Substitutions in a nanobody against bacterial ribonuclease H

The surface this nanobody covers on its target, a bacterial ribonuclease H, takes in strands, part of a helix and the neighbouring loops. Every structure and every rise or fall in binding below is computed, and none has been checked by measurement.

Target sequence: MGTVIIHTDGGCRGNPGKGAWAAIIHDTTGGMKLEIGGSAPHTTNNKMELLAAIEALARLTEPCAVTLISDSTYLVKGMTEWITGWVRRGWKKSDKKPVENRDLWERLIELSKPHRMSWQWVRGHASNPGNERCDVIVNELMDRAHGSSIVRHERQVQ

Starting nanobody: QVQLQESGGGLVQAGGSLRLSCAASGTLSSIPAIGWYRQAPGKQREWVAGILNSGLAFYADFVKGRFTISRDNAKNTVFLQMNSLKPEDTAVYYCNRWSFPLNRGRGPWGKGTQVTVSS

This is the structural model for those sequences.
């Protein structure tokens, strides 16, 4: 089983507001890197964090041992701590209200199933080069996006 | 299962060009990623280039700028355009499913197509 590191980031100017997501997919044995990202005209920070992970996992063509690194407590705790309870309780929070972003969580679960996942939290702005690069991409996408336009990023890095 | 078959190899002088074809026996779009690999005598098979179903292309450092991988879904074929060929490019070339982002093939290997570059 191949080994892959994924760095993700999501951001939003206003919450809700203009946002963007980014991910870097890296083969730890071959040096192959792919940067991806996209803007969204009206979204939330949490939606962008989830979407970054979804889009990165969707790029994998075979089951891998994946380490996904994010500064999002929402994403990491959701996948490591909350999901089991949410599914058992029919996607209800402890206060009986519906879990937000259920559609994105369900997509993330489906995409994660083939892989051996390790979800790792890192502190934002704490010298992790991959997450810092994702942050740069997120901000560039938000700077370039205007109105209802959607701007994309896709770049092979050597 | 969709089968992949290589063709287009041959003998060419240094500086010349060849276009290799990887023909799929079925729907090419059902294969998420395809790679080209090569094996010279006495060497291990090595990844040369790959293309995702999205059309995004990747290249090994040693072939960057000289080769272009492309896909034509209507013809169910992936191509490797090889320009500025060097004697060091002499090898049997294979296409196979590509386990993106890993530099390895997945599935049975074909017979390949011989590329010979003379000085």

Numbering runs sequentially along each chain and follows no antibody scheme. Each mutant is made from the best design so far, the incumbent, and compared with it. The first incumbent is the starting nanobody, which cannot be placed reliably on the target.

1. Following L56K+L102W, in CDR2 and CDR3, predicted affinity decreases relative to the incumbent. One leucine becomes a charged lysine and the other a bulky tryptophan. Neither design has a dependable pose, so contacts cannot explain the loss or assign it to either substitution.

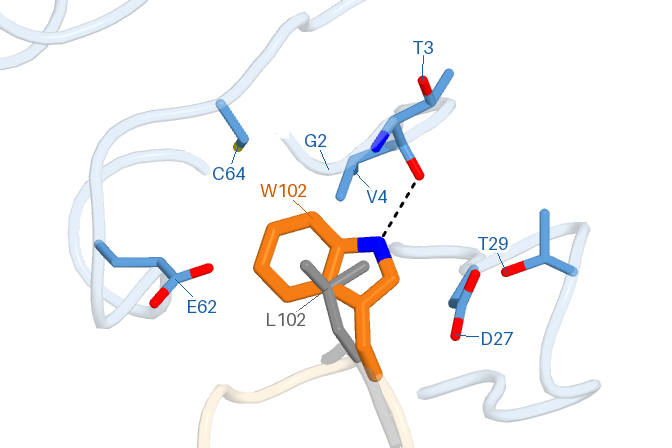
L102W near target G2, T3, V4, D27, T29, E62 and C64, with the old side chain gray, the new one orange and target residues blue. Each close-up shows one of several predicted models, with close polar atoms joined by dashes; the discussion ignores those that don't recur across predictions.

2. The CDR3 mutant F100I versus the incumbent: the mutant is predicted to bind more weakly. Isoleucine keeps the position hydrophobic but replaces a flat ring with a smaller, branched group. Shape may matter here, though both poses are too uncertain to show how.

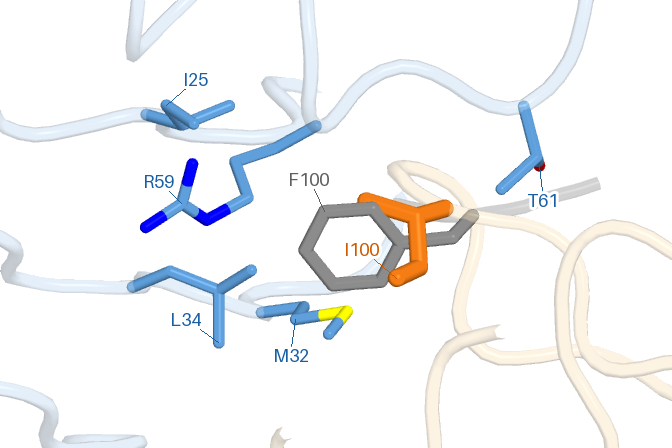
F100I with target I25, M32, L34, R59 and T61.

3. For A57H+L102R, in CDR2 and CDR3, the computed consequence is that binding worsens. Both substitutions put a larger, polar side chain in place of a nonpolar one. The nanobody's placement stays unresolved, and so does the cause.

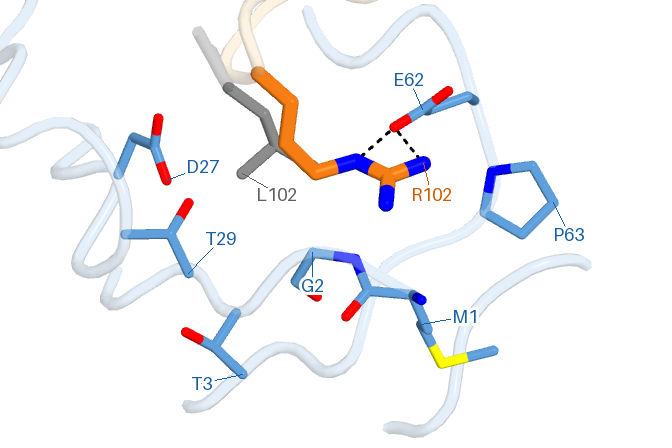
L102R with target M1, G2, T3, D27, T29, E62 and P63.

4. With L56V+P101V, expected affinity falls below the incumbent's. The pair shortens a CDR2 side chain and removes a proline's restraint on the CDR3 backbone. Either could be costly, and there are no trustworthy contacts to decide between them.

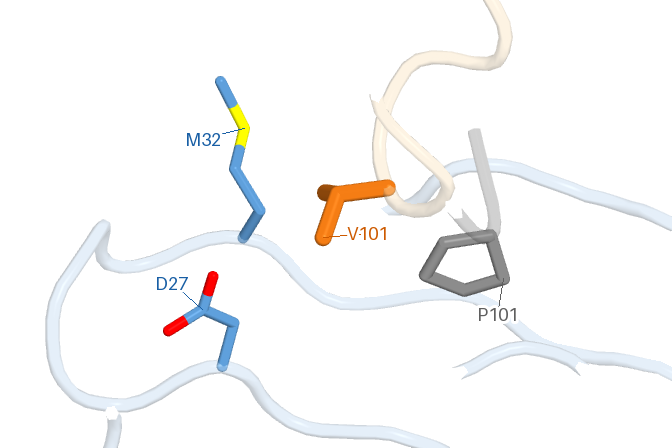
P101V with target D27 and M32, the old binder laid onto the new pose.

5. Set against the incumbent, the CDR1 mutant A33E is modelled as the weaker binder. A methyl group gives way to a longer, negatively charged side chain, with no reliable pose to show what either meets. The starting nanobody remains the incumbent.

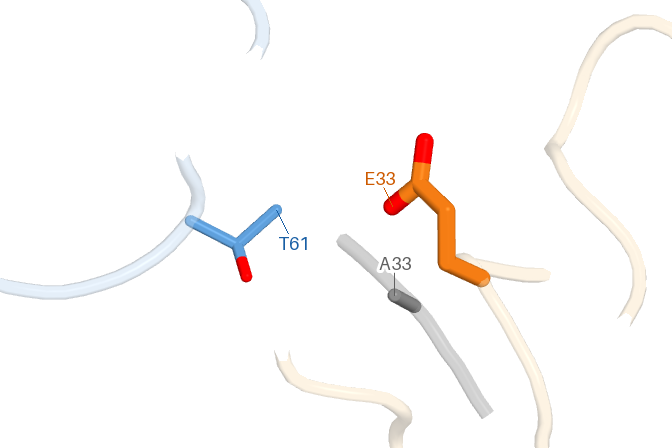
A33E with target T61.

6. The substitution here is P32Y, in CDR1, and predicted binding improves. The nanobody now takes a defined position, with its Y32 against target R59 in the helix and T61 in the adjoining loop. The broad ring plausibly offers a surface for the arginine's aliphatic stem and the threonine's methyl group. P32Y is carried forward.

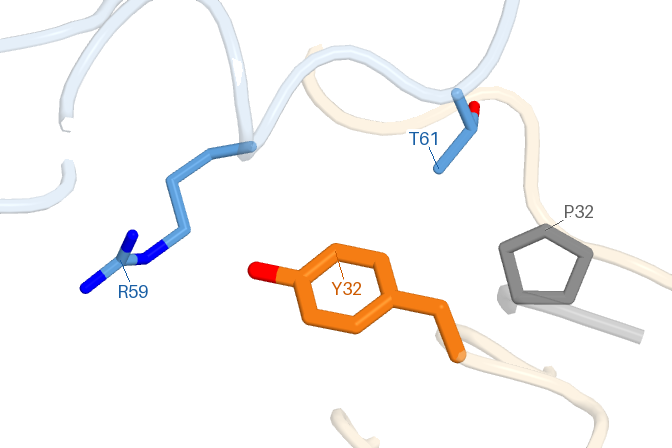
P32Y with target R59 and T61.

7. After R104Q in CDR3, computed affinity drops far below the new incumbent's. Binder R104 forms a salt bridge with target E62, and with glutamine the pose becomes uncertain. Glutamine can hydrogen-bond but has no charge, which suggests that pairing with this acidic loop residue helps hold the incumbent in place.

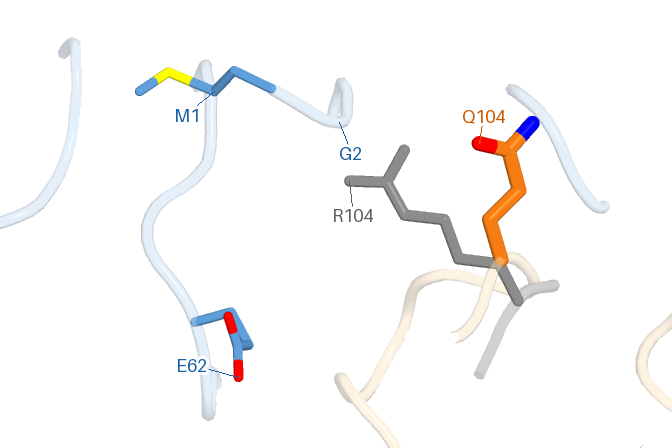
R104Q with target M1, G2 and E62.

8. Y32D versus the incumbent: the mutant is expected to bind far more weakly. The ring lying against target R59 and T61 is gone, and no dependable pose remains. Aspartate might seem a natural partner for arginine, but its charge apparently cannot replace the tyrosine's packing in this design.

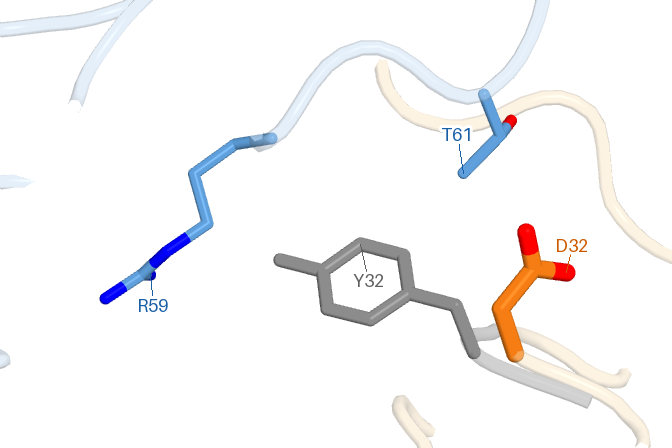
Y32D with target R59 and T61.

9. For F100Q+L102H, both in CDR3, the prediction is that binding worsens greatly. In the incumbent, F100 rests on target L34 and R59 and makes a backbone hydrogen bond to target T61, while binder L102 meets target G2. The mutant cannot be placed with confidence. Lost hydrophobic contact is a likely cause, but the two substitutions cannot be separated.

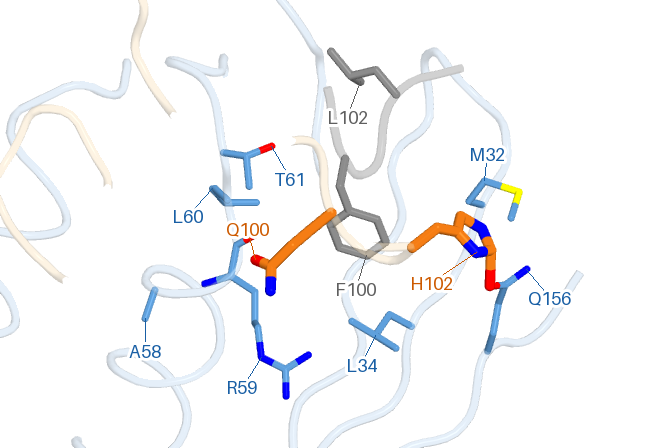
F100Q+L102H with target M32, L34, A58, R59, L60, T61 and Q156.

10. Following F58Y in CDR2, modelled affinity decreases relative to the incumbent. Binder F58 lies against target strand residues M32, L34 and Q156, whereas the tyrosine mutant has no settled placement. The only addition is a hydroxyl, which may be costly to bury beside methionine and leucine.

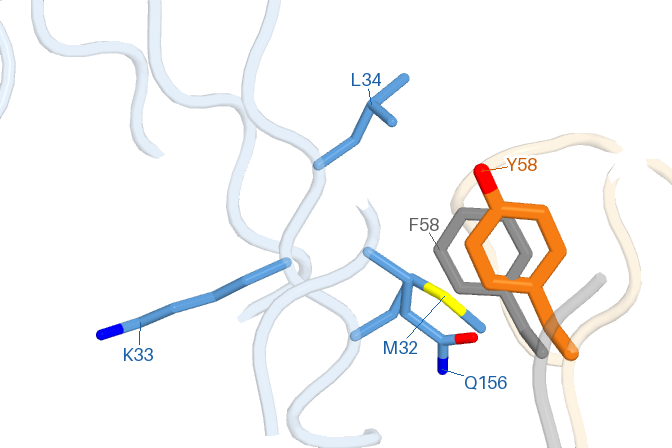
F58Y with target M32, K33, L34 and Q156.

11. Compared with the incumbent, the CDR3 mutant W98V is predicted to bind far more tightly. Binder W98 contacts target M32 and makes a backbone hydrogen bond to target T61, while valine only grazes them. The gains appear elsewhere: binder Y32 hydrogen-bonds to target R59, binder F100 reaches target I25, and binder P101 forms a backbone-to-backbone hydrogen bond with target M32. The bulky indole may have kept its neighbours from seating. W98V joins P32Y in the incumbent.

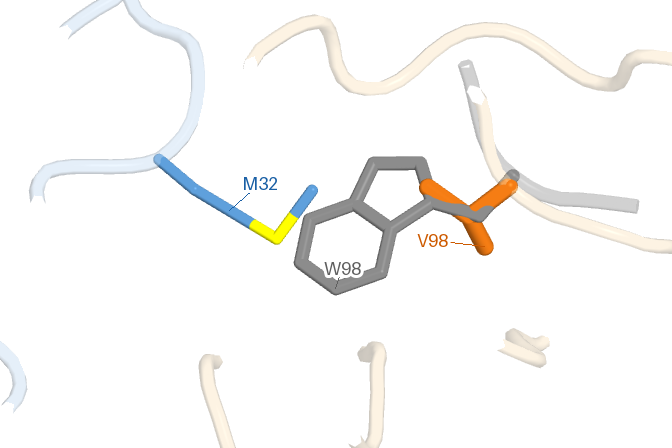
W98V with target M32.

12. The substitution is S99R, in CDR3, and computed binding worsens sharply. Binder S99 touches target E62 and hydrogen-bonds to it. Arginine keeps the contact and forms a salt bridge instead, but binder L102 loses its own contact with that glutamate. The long side chain may crowd the loop at a cost the charge pair does not repay.

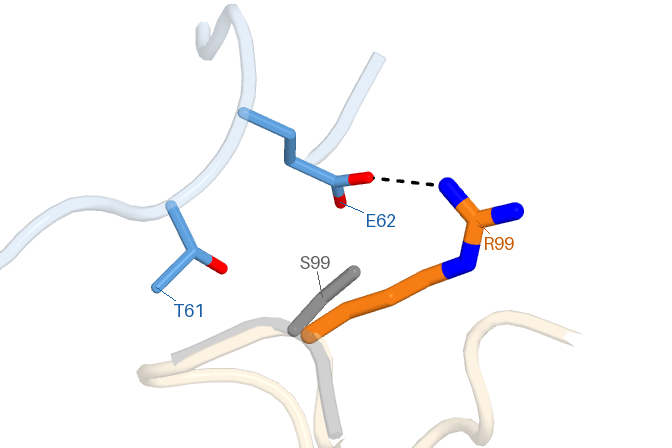
S99R with target T61 and E62.

13. With N103P in CDR3, predicted affinity falls far below the incumbent's. Binder N103 sits against target G31, and the proline mutant has no reliable pose. Proline restricts the backbone and removes its amide hydrogen, which may not suit the loop as this incumbent holds it.

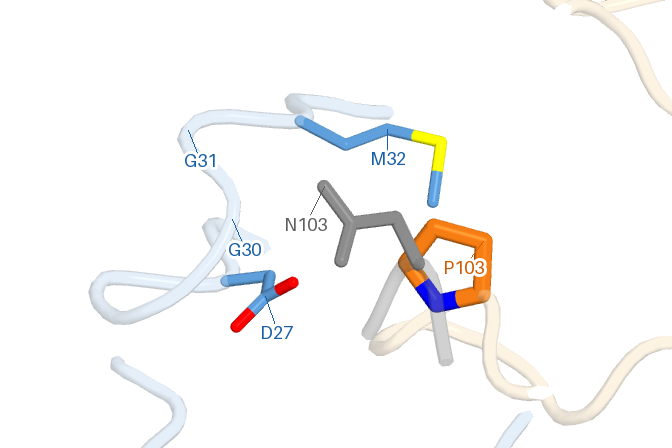
N103P with target D27, G30, G31 and M32.

14. Y32P+N103P versus the incumbent: the mutant is modelled to bind more tightly. Binder position 32 gives up its packing and hydrogen bond with target R59 and only brushes target T61, while position 103 moves from target G31 to target M32. The pose shifts. Binder L52 now meets target R59, binder L56 trades target R155 and Q156 for the hydrophobic L34 and I36, and binder S54 loses its hydrogen bond to target E154. This mutant differs from the previous one only at position 32, so restoring that proline turns a large loss into a gain, perhaps by permitting a pose that accommodates P103. Both substitutions are carried forward, alongside W98V.

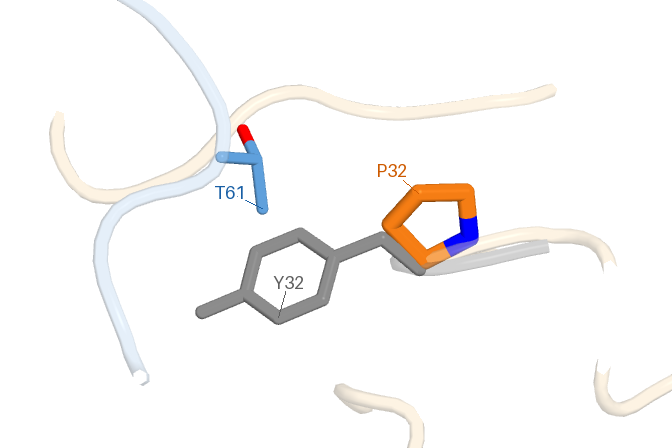
Y32P with target T61, the old binder laid onto the new pose.

15. For P103I, the expected consequence is much worse binding. Isoleucine still touches target M32, and binder L102 gains target G2, but binder F100 loses target M32 and L60, and binder L56 loses target I36. In this pose, proline's rigidity seems to position other side chains in a way that hydrophobicity alone does not.

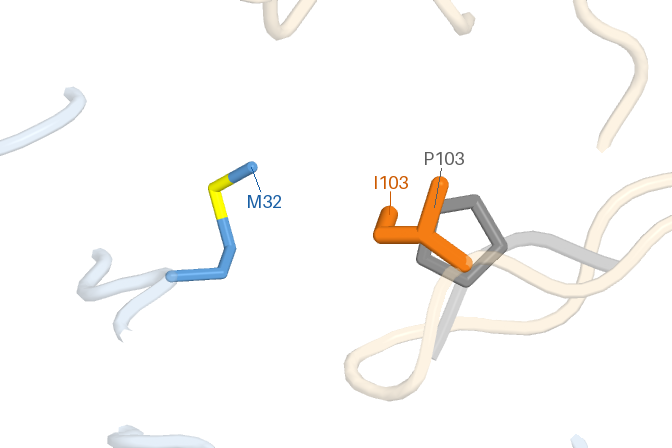
P103I with target M32.

16. After L52W in CDR2, computed affinity decreases greatly relative to the incumbent. Tryptophan keeps leucine's contact with target R59, adds target L34 and hydrogen-bonds to target Q156, but the pose moves. Binder L56 leaves target L34 and I36 for R155 and Q156. Binder S54 regains its hydrogen bond to target E154, while binder Y59 loses its backbone hydrogen bond to target Q156. The large ring appears to displace contacts worth more than those it adds.

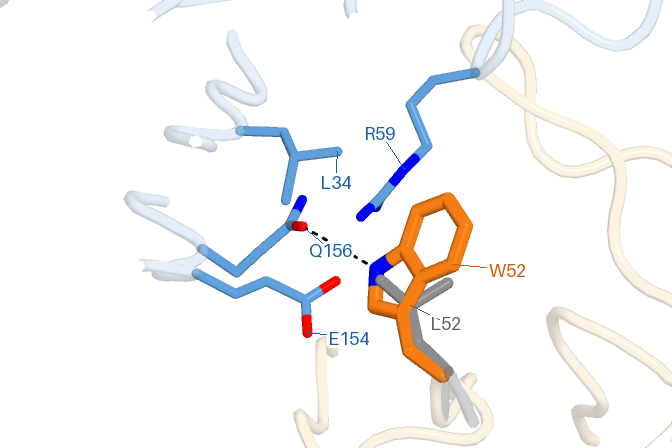
L52W with target L34, R59, E154 and Q156, the old binder laid onto the new pose.

17. Against the incumbent, F100L is predicted to bind far more weakly. Binder F100 nestles among target I25, M32, L34, R59 and L60, with its backbone hydrogen-bonded to target T61. With leucine, the placement becomes uncertain. Since isoleucine also fares worse in mutant 2, the position probably needs the ring's size and flatness as well as its hydrophobicity.

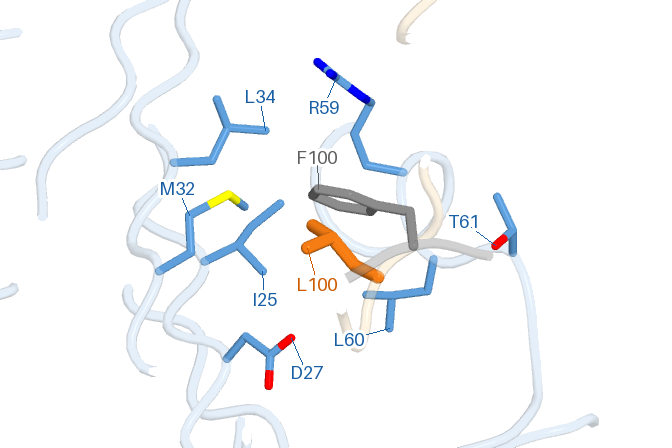
F100L with target I25, D27, M32, L34, R59, L60 and T61.

18. The substitutions are L56K+P101Y, and modelled binding worsens greatly. In the incumbent, L56 lies on target L34, I36 and E154, and binder P101 fits against target V4, D27 and L60. The mutant has no dependable pose. Lysine may bring charge onto a partly hydrophobic patch, and tyrosine may overfill the proline's site, but neither effect is isolated.

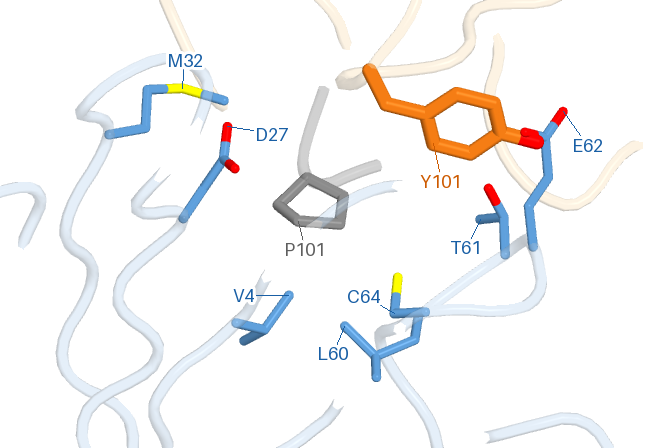
P101Y with target V4, D27, M32, L60, T61, E62 and C64, the mutant laid onto the earlier design's pose.

The best design overall is mutant 14, which differs from the start by W98V+N103P, position 32 having returned to proline. It is predicted to bind far better than the starting nanobody, and its interface is modelled with confidence.

Final nanobody: QVQLQESGGGLVQAGGSLRLSCAASGTLSSIPAIGWYRQAPGKQREWVAGILNSGLAFYADFVKGRFTISRDNAKNTVFLQMNSLKPEDTAVYYCNRVSFPLPRGRGPWGKGTQVTVSS

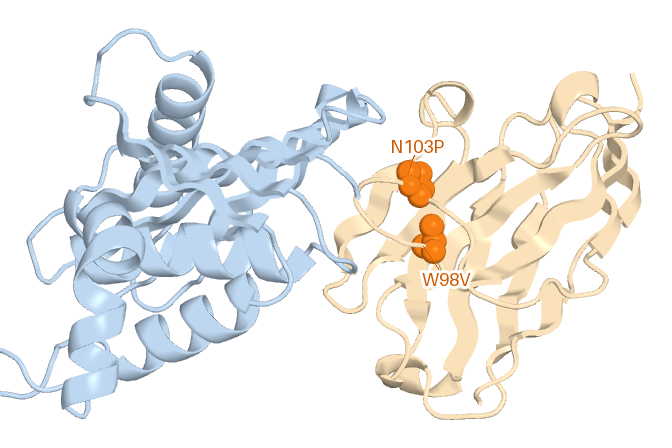
The whole final complex, with the target pale blue, the binder pale orange and the side chains that differ from the start as orange spheres.

The predictions favor a binder that covers the target's hydrophobic patch of I25, M32, L34, I36 and L60 with closely fitting nonpolar side chains. CDR3 supplies the centre: phenylalanine at 100, with its backbone bonded to target T61, followed by P101 against target V4, D27 and L60, and binder L102 against target T29. Binder P103, F58 and the framework residue W47 gather around target M32. In CDR2, leucine suits position 52 beside target R59 and position 56 over target L34 and I36, while the backbone of binder Y59 bonds to target Q156. At the acidic target E62, the favored arrangement is a small serine at binder position 99 and an arginine further along CDR3, with R106 making the salt bridge in the final design.

The predictions disfavor tryptophan at binder positions 52 and 98, arginine at 99, aliphatic replacements for F100, a hydroxyl on F58 and removal of an arginine that pairs with target E62. Binder positions 32 and 103 are best chosen together, since proline at 103 is favored with proline at 32 and strongly disfavored with tyrosine there. More broadly, they favor side chains that let their neighbours seat, such as the compact valine at 98, over larger ones that add contacts of their own at their neighbours' expense.